# Replacements at the interface between a nanobody and an Enterococcus helix-turn-helix protein

The starting design was a 119-residue nanobody (VHH) modelled against a largely helical surface of an Enterococcus helix-turn-helix conjugative transposon-like domain-containing protein. All structures and binding outcomes described here were predicted by computation, and none was measured.

Target sequence: MISVWRKYEMKSLVELVILVQKDDEEAFAQIVNKFKPLLIKESCRNGSFDEDCYQECMIRLYLALKKFEIRE

Starting nanobody: EVQLVESGGGLVQPGRSLTLSCAASGFTSSDSVMGWYRQAPGKQRELVAAILMGFKIYADSVKGRFTISRDNAKNSIYLQMNSLRPEDTALYYCARTEARPGGGPLRVWGQGTQVTVSS

Residues are numbered sequentially along each chain, not by an antibody scheme. In CDR2, Leu52, Met53, Phe55 and Ile57 covered target Asp23, Phe28, Ala29, Gln55, Met58 and Tyr62. In CDR1, Val33 lay against target Ile59, Tyr62 and Leu63, and Asp31 paired with target Lys66. In CDR3, Pro105 rested on target Arg60, and Arg107 formed a salt bridge with target Glu56. Framework Tyr37, Leu47 and Asp60 met target Glu56, Gln55 and Glu51, respectively.

Each variant was made from, and compared with, the baseline, meaning the best design up to that point.

## CDR1 and CDR2

The first variant, S32F with Y58F, ranked better and became the baseline. Binder position 32 had no steady target contact before or after. Binder Tyr58 had only grazed target Glu51 and Gln55, whereas Phe58 made a backbone hydrogen bond to Gln55. Binder Pro105 also gained target Leu63, while Val33 lost target Ile59. Neither replacement could be credited alone.

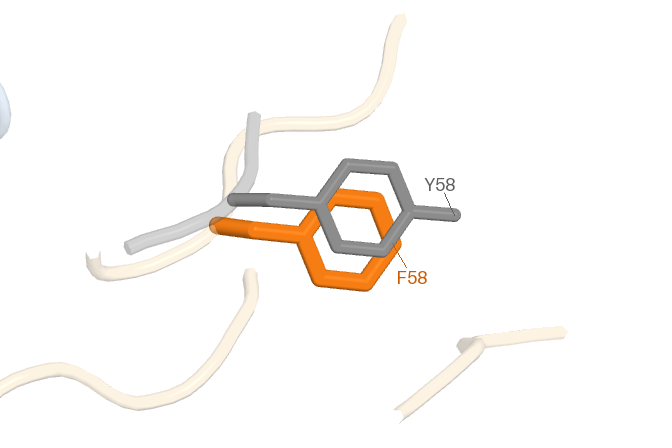
Y58F is shown with the old side chain gray and the new one orange; target residues, blue in the close-ups, are too distant to be drawn here. These views use one predicted model apiece and draw its polar contacts as dashes; only those that persist from model to model count as bonds in the text.

G54K with F55W was disfavored by the calculation. Binder Gly54 had skimmed target Glu25, and Phe55 had lain against target Phe28, Ala29 and Met58. The variant could not be placed reliably, perhaps because two larger neighboring side chains crowded this patch.

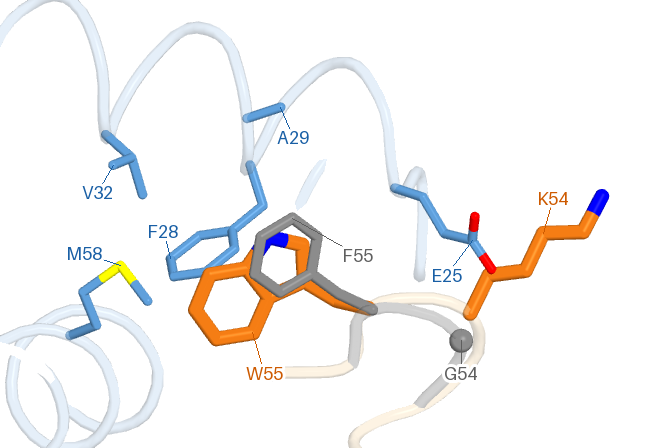
F55W and G54K are overlaid on the earlier pose beside target Glu25, Phe28, Ala29, Val32 and Met58.

## CDR3 near target Glu56 and Arg60

F58Y with R107E ranked far worse. No dependable pose remained to show the fate of the backbone bond from binder position 58 to target Gln55. Binder Arg107 had paired with target Glu56, so repulsion between two carboxylates was a plausible cause.

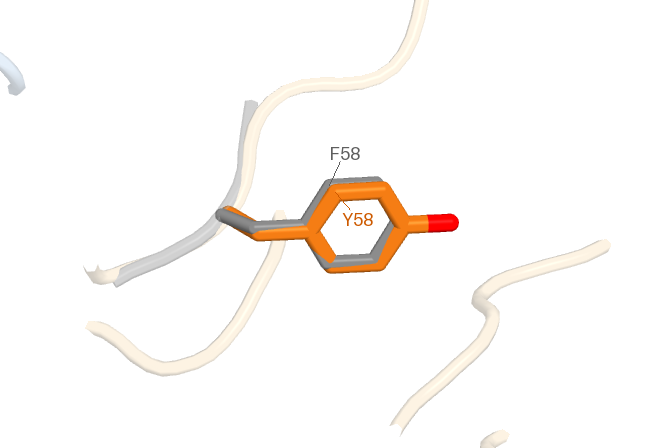
F58Y is overlaid on the earlier pose, with no target residue near enough to draw.

The calculation strongly disfavored E98Y with P105Q. Binder Glu98 had brushed target Leu63, and Pro105 had packed against target Arg60 and Leu63. The variant's placement was uncertain; either added aromatic bulk or loss of the rigid proline ring may have disturbed CDR3.

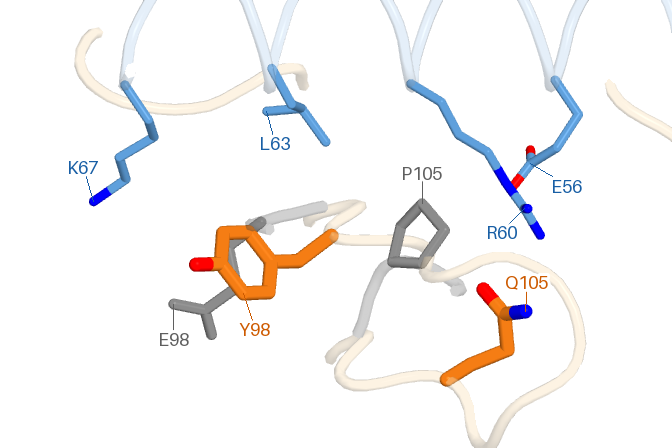
P105Q and E98Y are overlaid on the earlier pose near target Glu56, Arg60, Leu63 and Lys67.

## CDR2 over target Phe28 and Tyr62

F55Y with F58Y was favored and became the baseline, retaining S32F and restoring the original Tyr58. Binder Tyr55 kept the packing against target Phe28, Ala29 and Met58, and Tyr58 kept the backbone bond to target Gln55. Tyrosine preserves the aromatic ring while adding a hydroxyl, but the unchanged contacts did not explain the gain. Tolerance of F58Y here pointed to R107E in the earlier pairing.

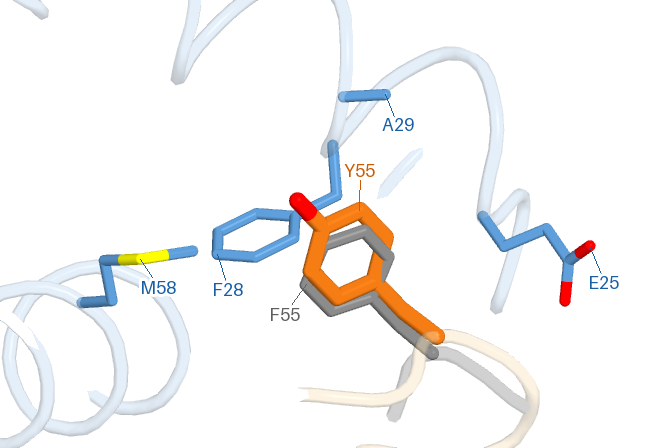
F55Y is shown against target Glu25, Phe28, Ala29 and Met58.

Y55R with P105F ranked worse. Binder Arg55 held only target Phe28, losing Ala29 and Met58, and binder Ile57 also lost Met58. Phe105 preserved the proline's contacts. Binder Asp31 gained a salt bridge to target Lys66, and Tyr37 a hydrogen bond to target Glu56, but these apparently did not offset the thinner nonpolar packing.

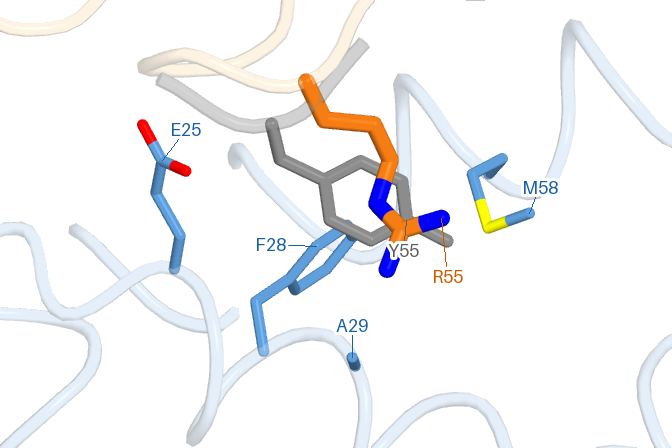
Y55R is shown with target Glu25, Phe28, Ala29 and Met58.

M53N with E98W was strongly disfavored. Binder Met53 had rested on target Asp23 and Tyr62, while Glu98 had scarcely reached target Leu63. Without a reliable pose, the effect of a shorter polar side chain could not be separated from that of a bulky indole.

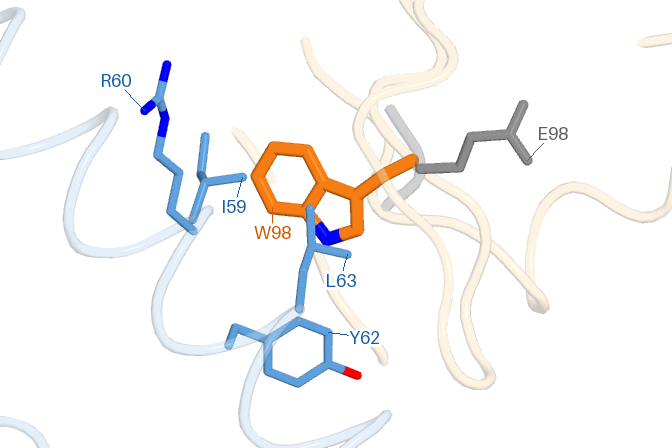
E98W is overlaid on the earlier pose near target Ile59, Arg60, Tyr62 and Leu63.

The variant carrying L52I and Y58F ranked worse. Binder Ile52 retained the leucine's contacts with target Phe28 and Tyr62 and added Ile59, while Phe58 kept the backbone bond to target Gln55. These contacts did not account for the decline, although branching nearer the backbone may have suited position 52 less well.

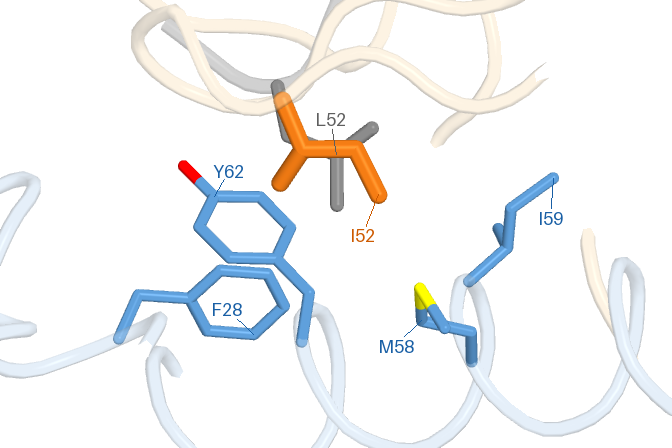
L52I is shown among target Phe28, Met58, Ile59 and Tyr62.

## Charge in CDR3 and CDR2

T28I with P105E ranked about level with the baseline and was not carried forward. Binder position 28 stayed out of steady contact. Glu105 packed against target Arg60 without forming a salt bridge and lost target Leu63. New hydrogen bonds from binder Ser30 to target Asp23, Tyr62 and Lys66 may have compensated.

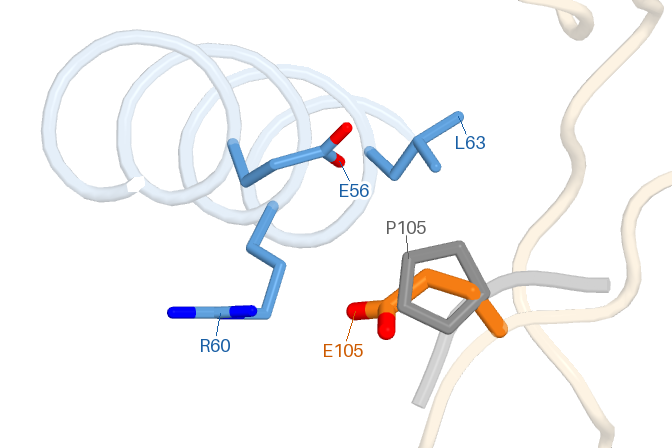
P105E is shown beside target Glu56, Arg60 and Leu63.

P105E with R107H ranked far worse. No trustworthy pose emerged. Because P105E had been tolerated, the likelier cause was loss of binder Arg107: histidine is shorter and mostly neutral, a poor salt-bridge partner for target Glu56.

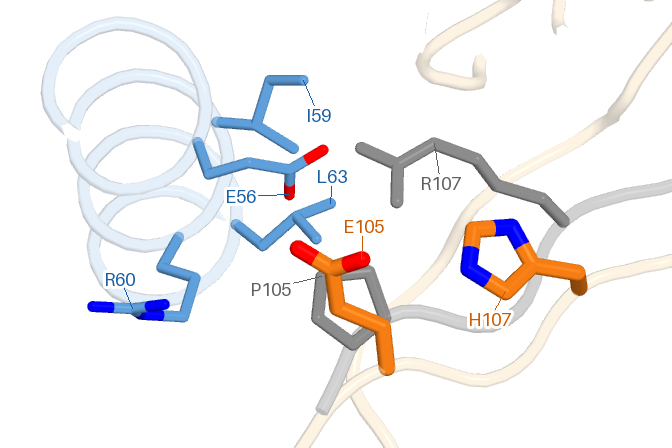
P105E and R107H are shown with target Glu56, Ile59, Arg60 and Leu63.

L52D with I57M was strongly disfavored by the calculation. Binder Leu52 had contacted target Phe28 and Tyr62, and Ile57 target Gln55 and Met58, but the variant had no well-defined placement. Burying a carboxylate between aromatic rings was probably costly, though the flexible methionine may have contributed.

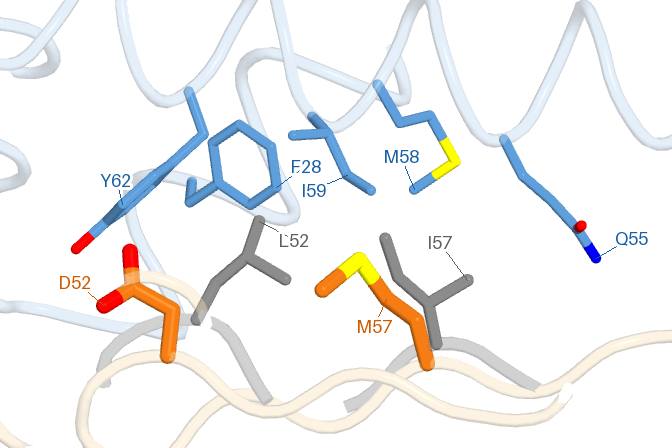
L52D and I57M are overlaid on the earlier pose among target Phe28, Gln55, Met58, Ile59 and Tyr62.

Combining P105E with R107E gave a far worse ranking. The pose was again unresolved. The replacements removed the binder arginine that had paired with target Glu56 and introduced two negative charges nearby, consistent with electrostatic repulsion.

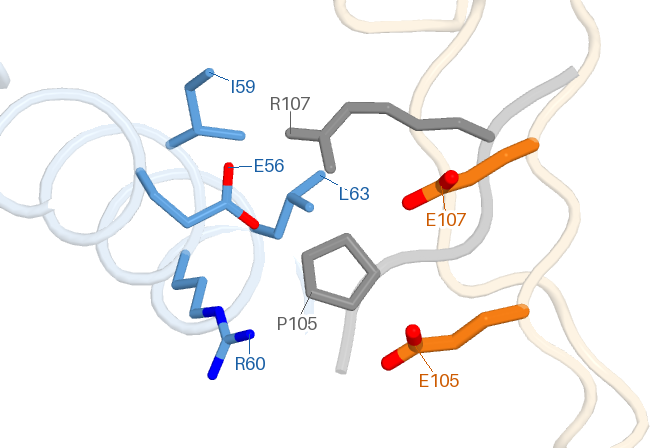
P105E and R107E are overlaid on the earlier pose near target Glu56, Ile59, Arg60 and Leu63.

## The CDR2 turn and its flanks

The calculation strongly disfavored M53H with T97F. Binder Met53 had lain against target Asp23 and Tyr62, and Thr97 had lightly touched target Ile59 and Leu63. Rigid rings may have fitted poorly at either site, but no reliable pose was available to confirm this.

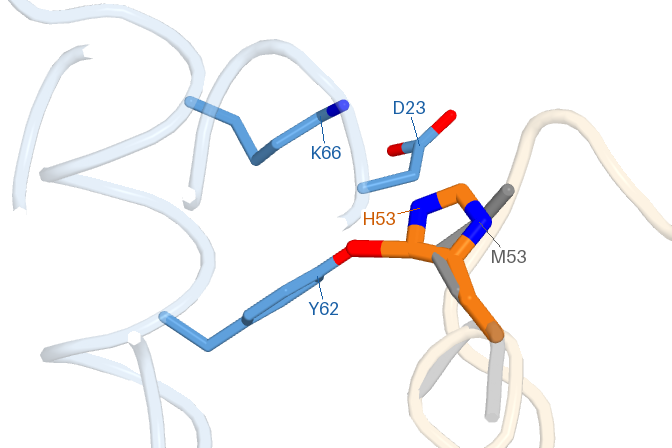
M53H is shown with target Asp23, Tyr62 and Lys66.

G54R with G104E ranked far worse. Both binder glycines had made only marginal contact. Arg54 merely grazed target Asp23 and Glu25, while Glu104 gained a salt bridge with target Arg60. The contacts did not explain the drop; one or both loops may have depended on glycine's backbone freedom.

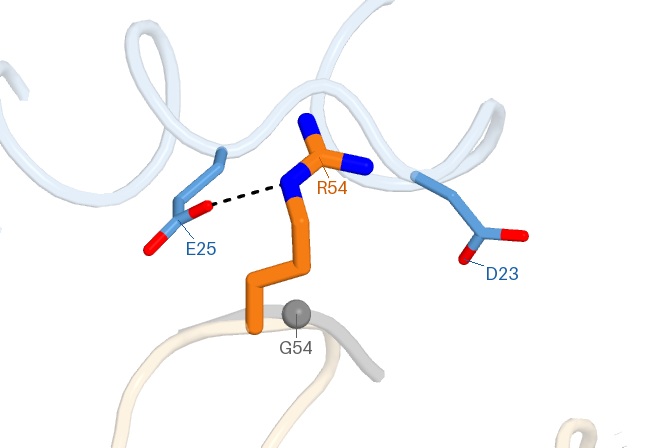
G54R is shown beside target Asp23 and Glu25.

Y55I with A59N was disfavored. Binder Ile55 kept target Phe28, Ala29 and Met58 and added Val32, but binder Ile57 lost target Met58. Asn59 gave up the alanine's faint contacts with target Glu51 and Gln55. As with Y55R, removing the ring coincided with poorer packing at position 57, a possible cause.

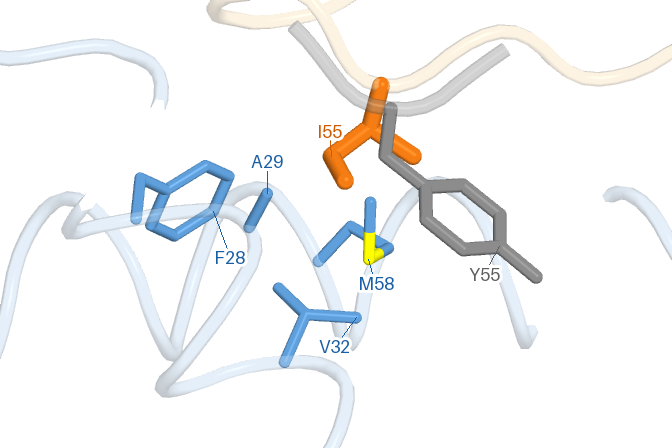
Y55I is shown with target Phe28, Ala29, Val32 and Met58, with the old binder overlaid on the new pose.

M53G with I57L ranked better and became the baseline. Binder Gly53 exchanged the methionine's packing against target Asp23 and Tyr62 for a backbone hydrogen bond to Tyr62. Leu57 retained target Gln55 and Met58, and binder Tyr55 additionally reached target Glu25. Removing the side chain may have let the turn settle closer, although neither replacement was tested alone.

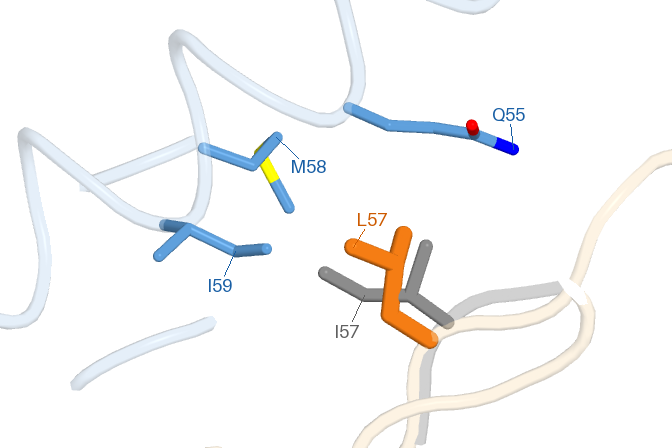
I57L is shown against target Gln55, Met58 and Ile59.

G54H with Y58Q was strongly disfavored. Binder His54 packed against target Asp23 and Glu25, which glycine had only skimmed, while Gln58 lost the tyrosine's light contacts with target Glu51 and Gln55. Binder Val33 gained target Ile59, but Leu57 lost target Gln55 and Pro105 lost target Leu63, suggesting an unfavorable shift across the interface.

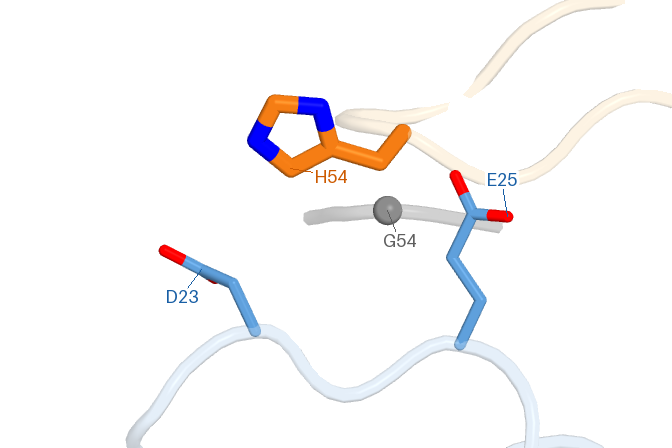
G54H is shown next to target Asp23 and Glu25.

L52W with G54H ranked far worse. Binder Leu52 had fitted against target Phe28 and Tyr62, with Gly54 just reaching target Asp23 and Glu25. The variant could not be positioned with confidence, possibly because the two rings overfilled the available space.

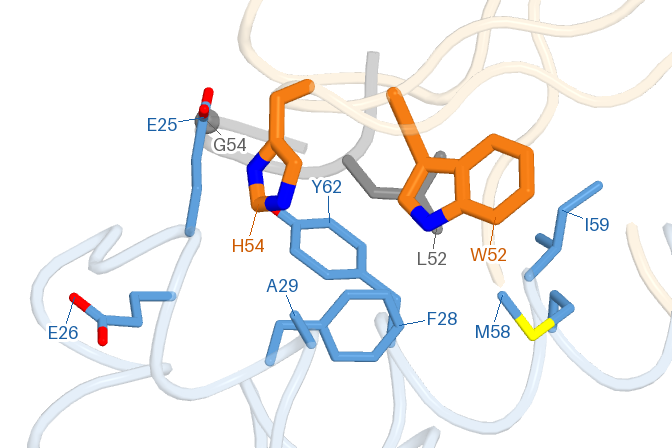
L52W and G54H are shown with target Glu25, Glu26, Phe28, Ala29, Met58, Ile59 and Tyr62.

## The whole interface

The best design carried S32F, M53G, F55Y and I57L. It ranked far better than the start, and its interface was predicted with moderate confidence.

Final nanobody: EVQLVESGGGLVQPGRSLTLSCAASGFTSSDFVMGWYRQAPGKQRELVAAILGGYKLYADSVKGRFTISRDNAKNSIYLQMNSLRPEDTALYYCARTEARPGGGPLRVWGQGTQVTVSS

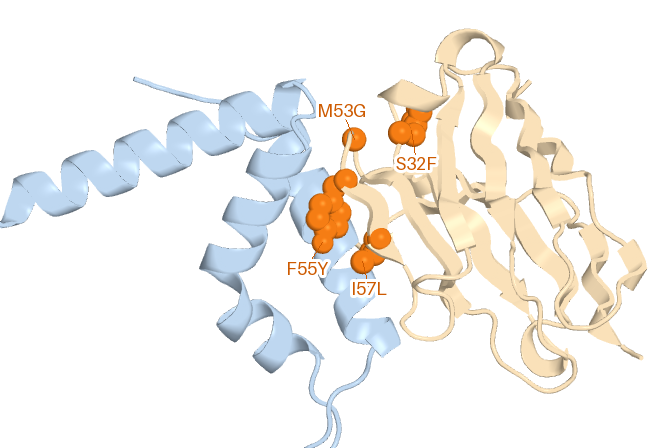
The final complex is shown with the target pale blue, the binder pale orange and the side chains that differ from the start as orange spheres.

The predictions favored a binder whose CDR2 covered target Phe28, Ala29, Met58 and Tyr62. This involved leucine at position 52, tyrosine at 55 and an aliphatic side chain at 57, with glycines at 53 and 54 and a backbone hydrogen bond to target Tyr62. In CDR3, they favored Arg107 opposite target Glu56. Binder Pro105 covered target Arg60 and Leu63, though glutamate was tolerated there in one pairing. Binder Val33 and Leu47 supplied further packing but were never varied.

The calculation disfavored variants with a charged, β-branched or oversized residue at binder position 52, a large side chain at 54, arginine, isoleucine or tryptophan at 55, aromatic bulk at 97 or 98, or loss of the positive charge at 107. Because replacements came in pairs, these preferences remained inferences. Overall, predicted binding was better served by preserving compact CDR2 packing and the salt bridge to target Glu56 than by adding contacts at the rim.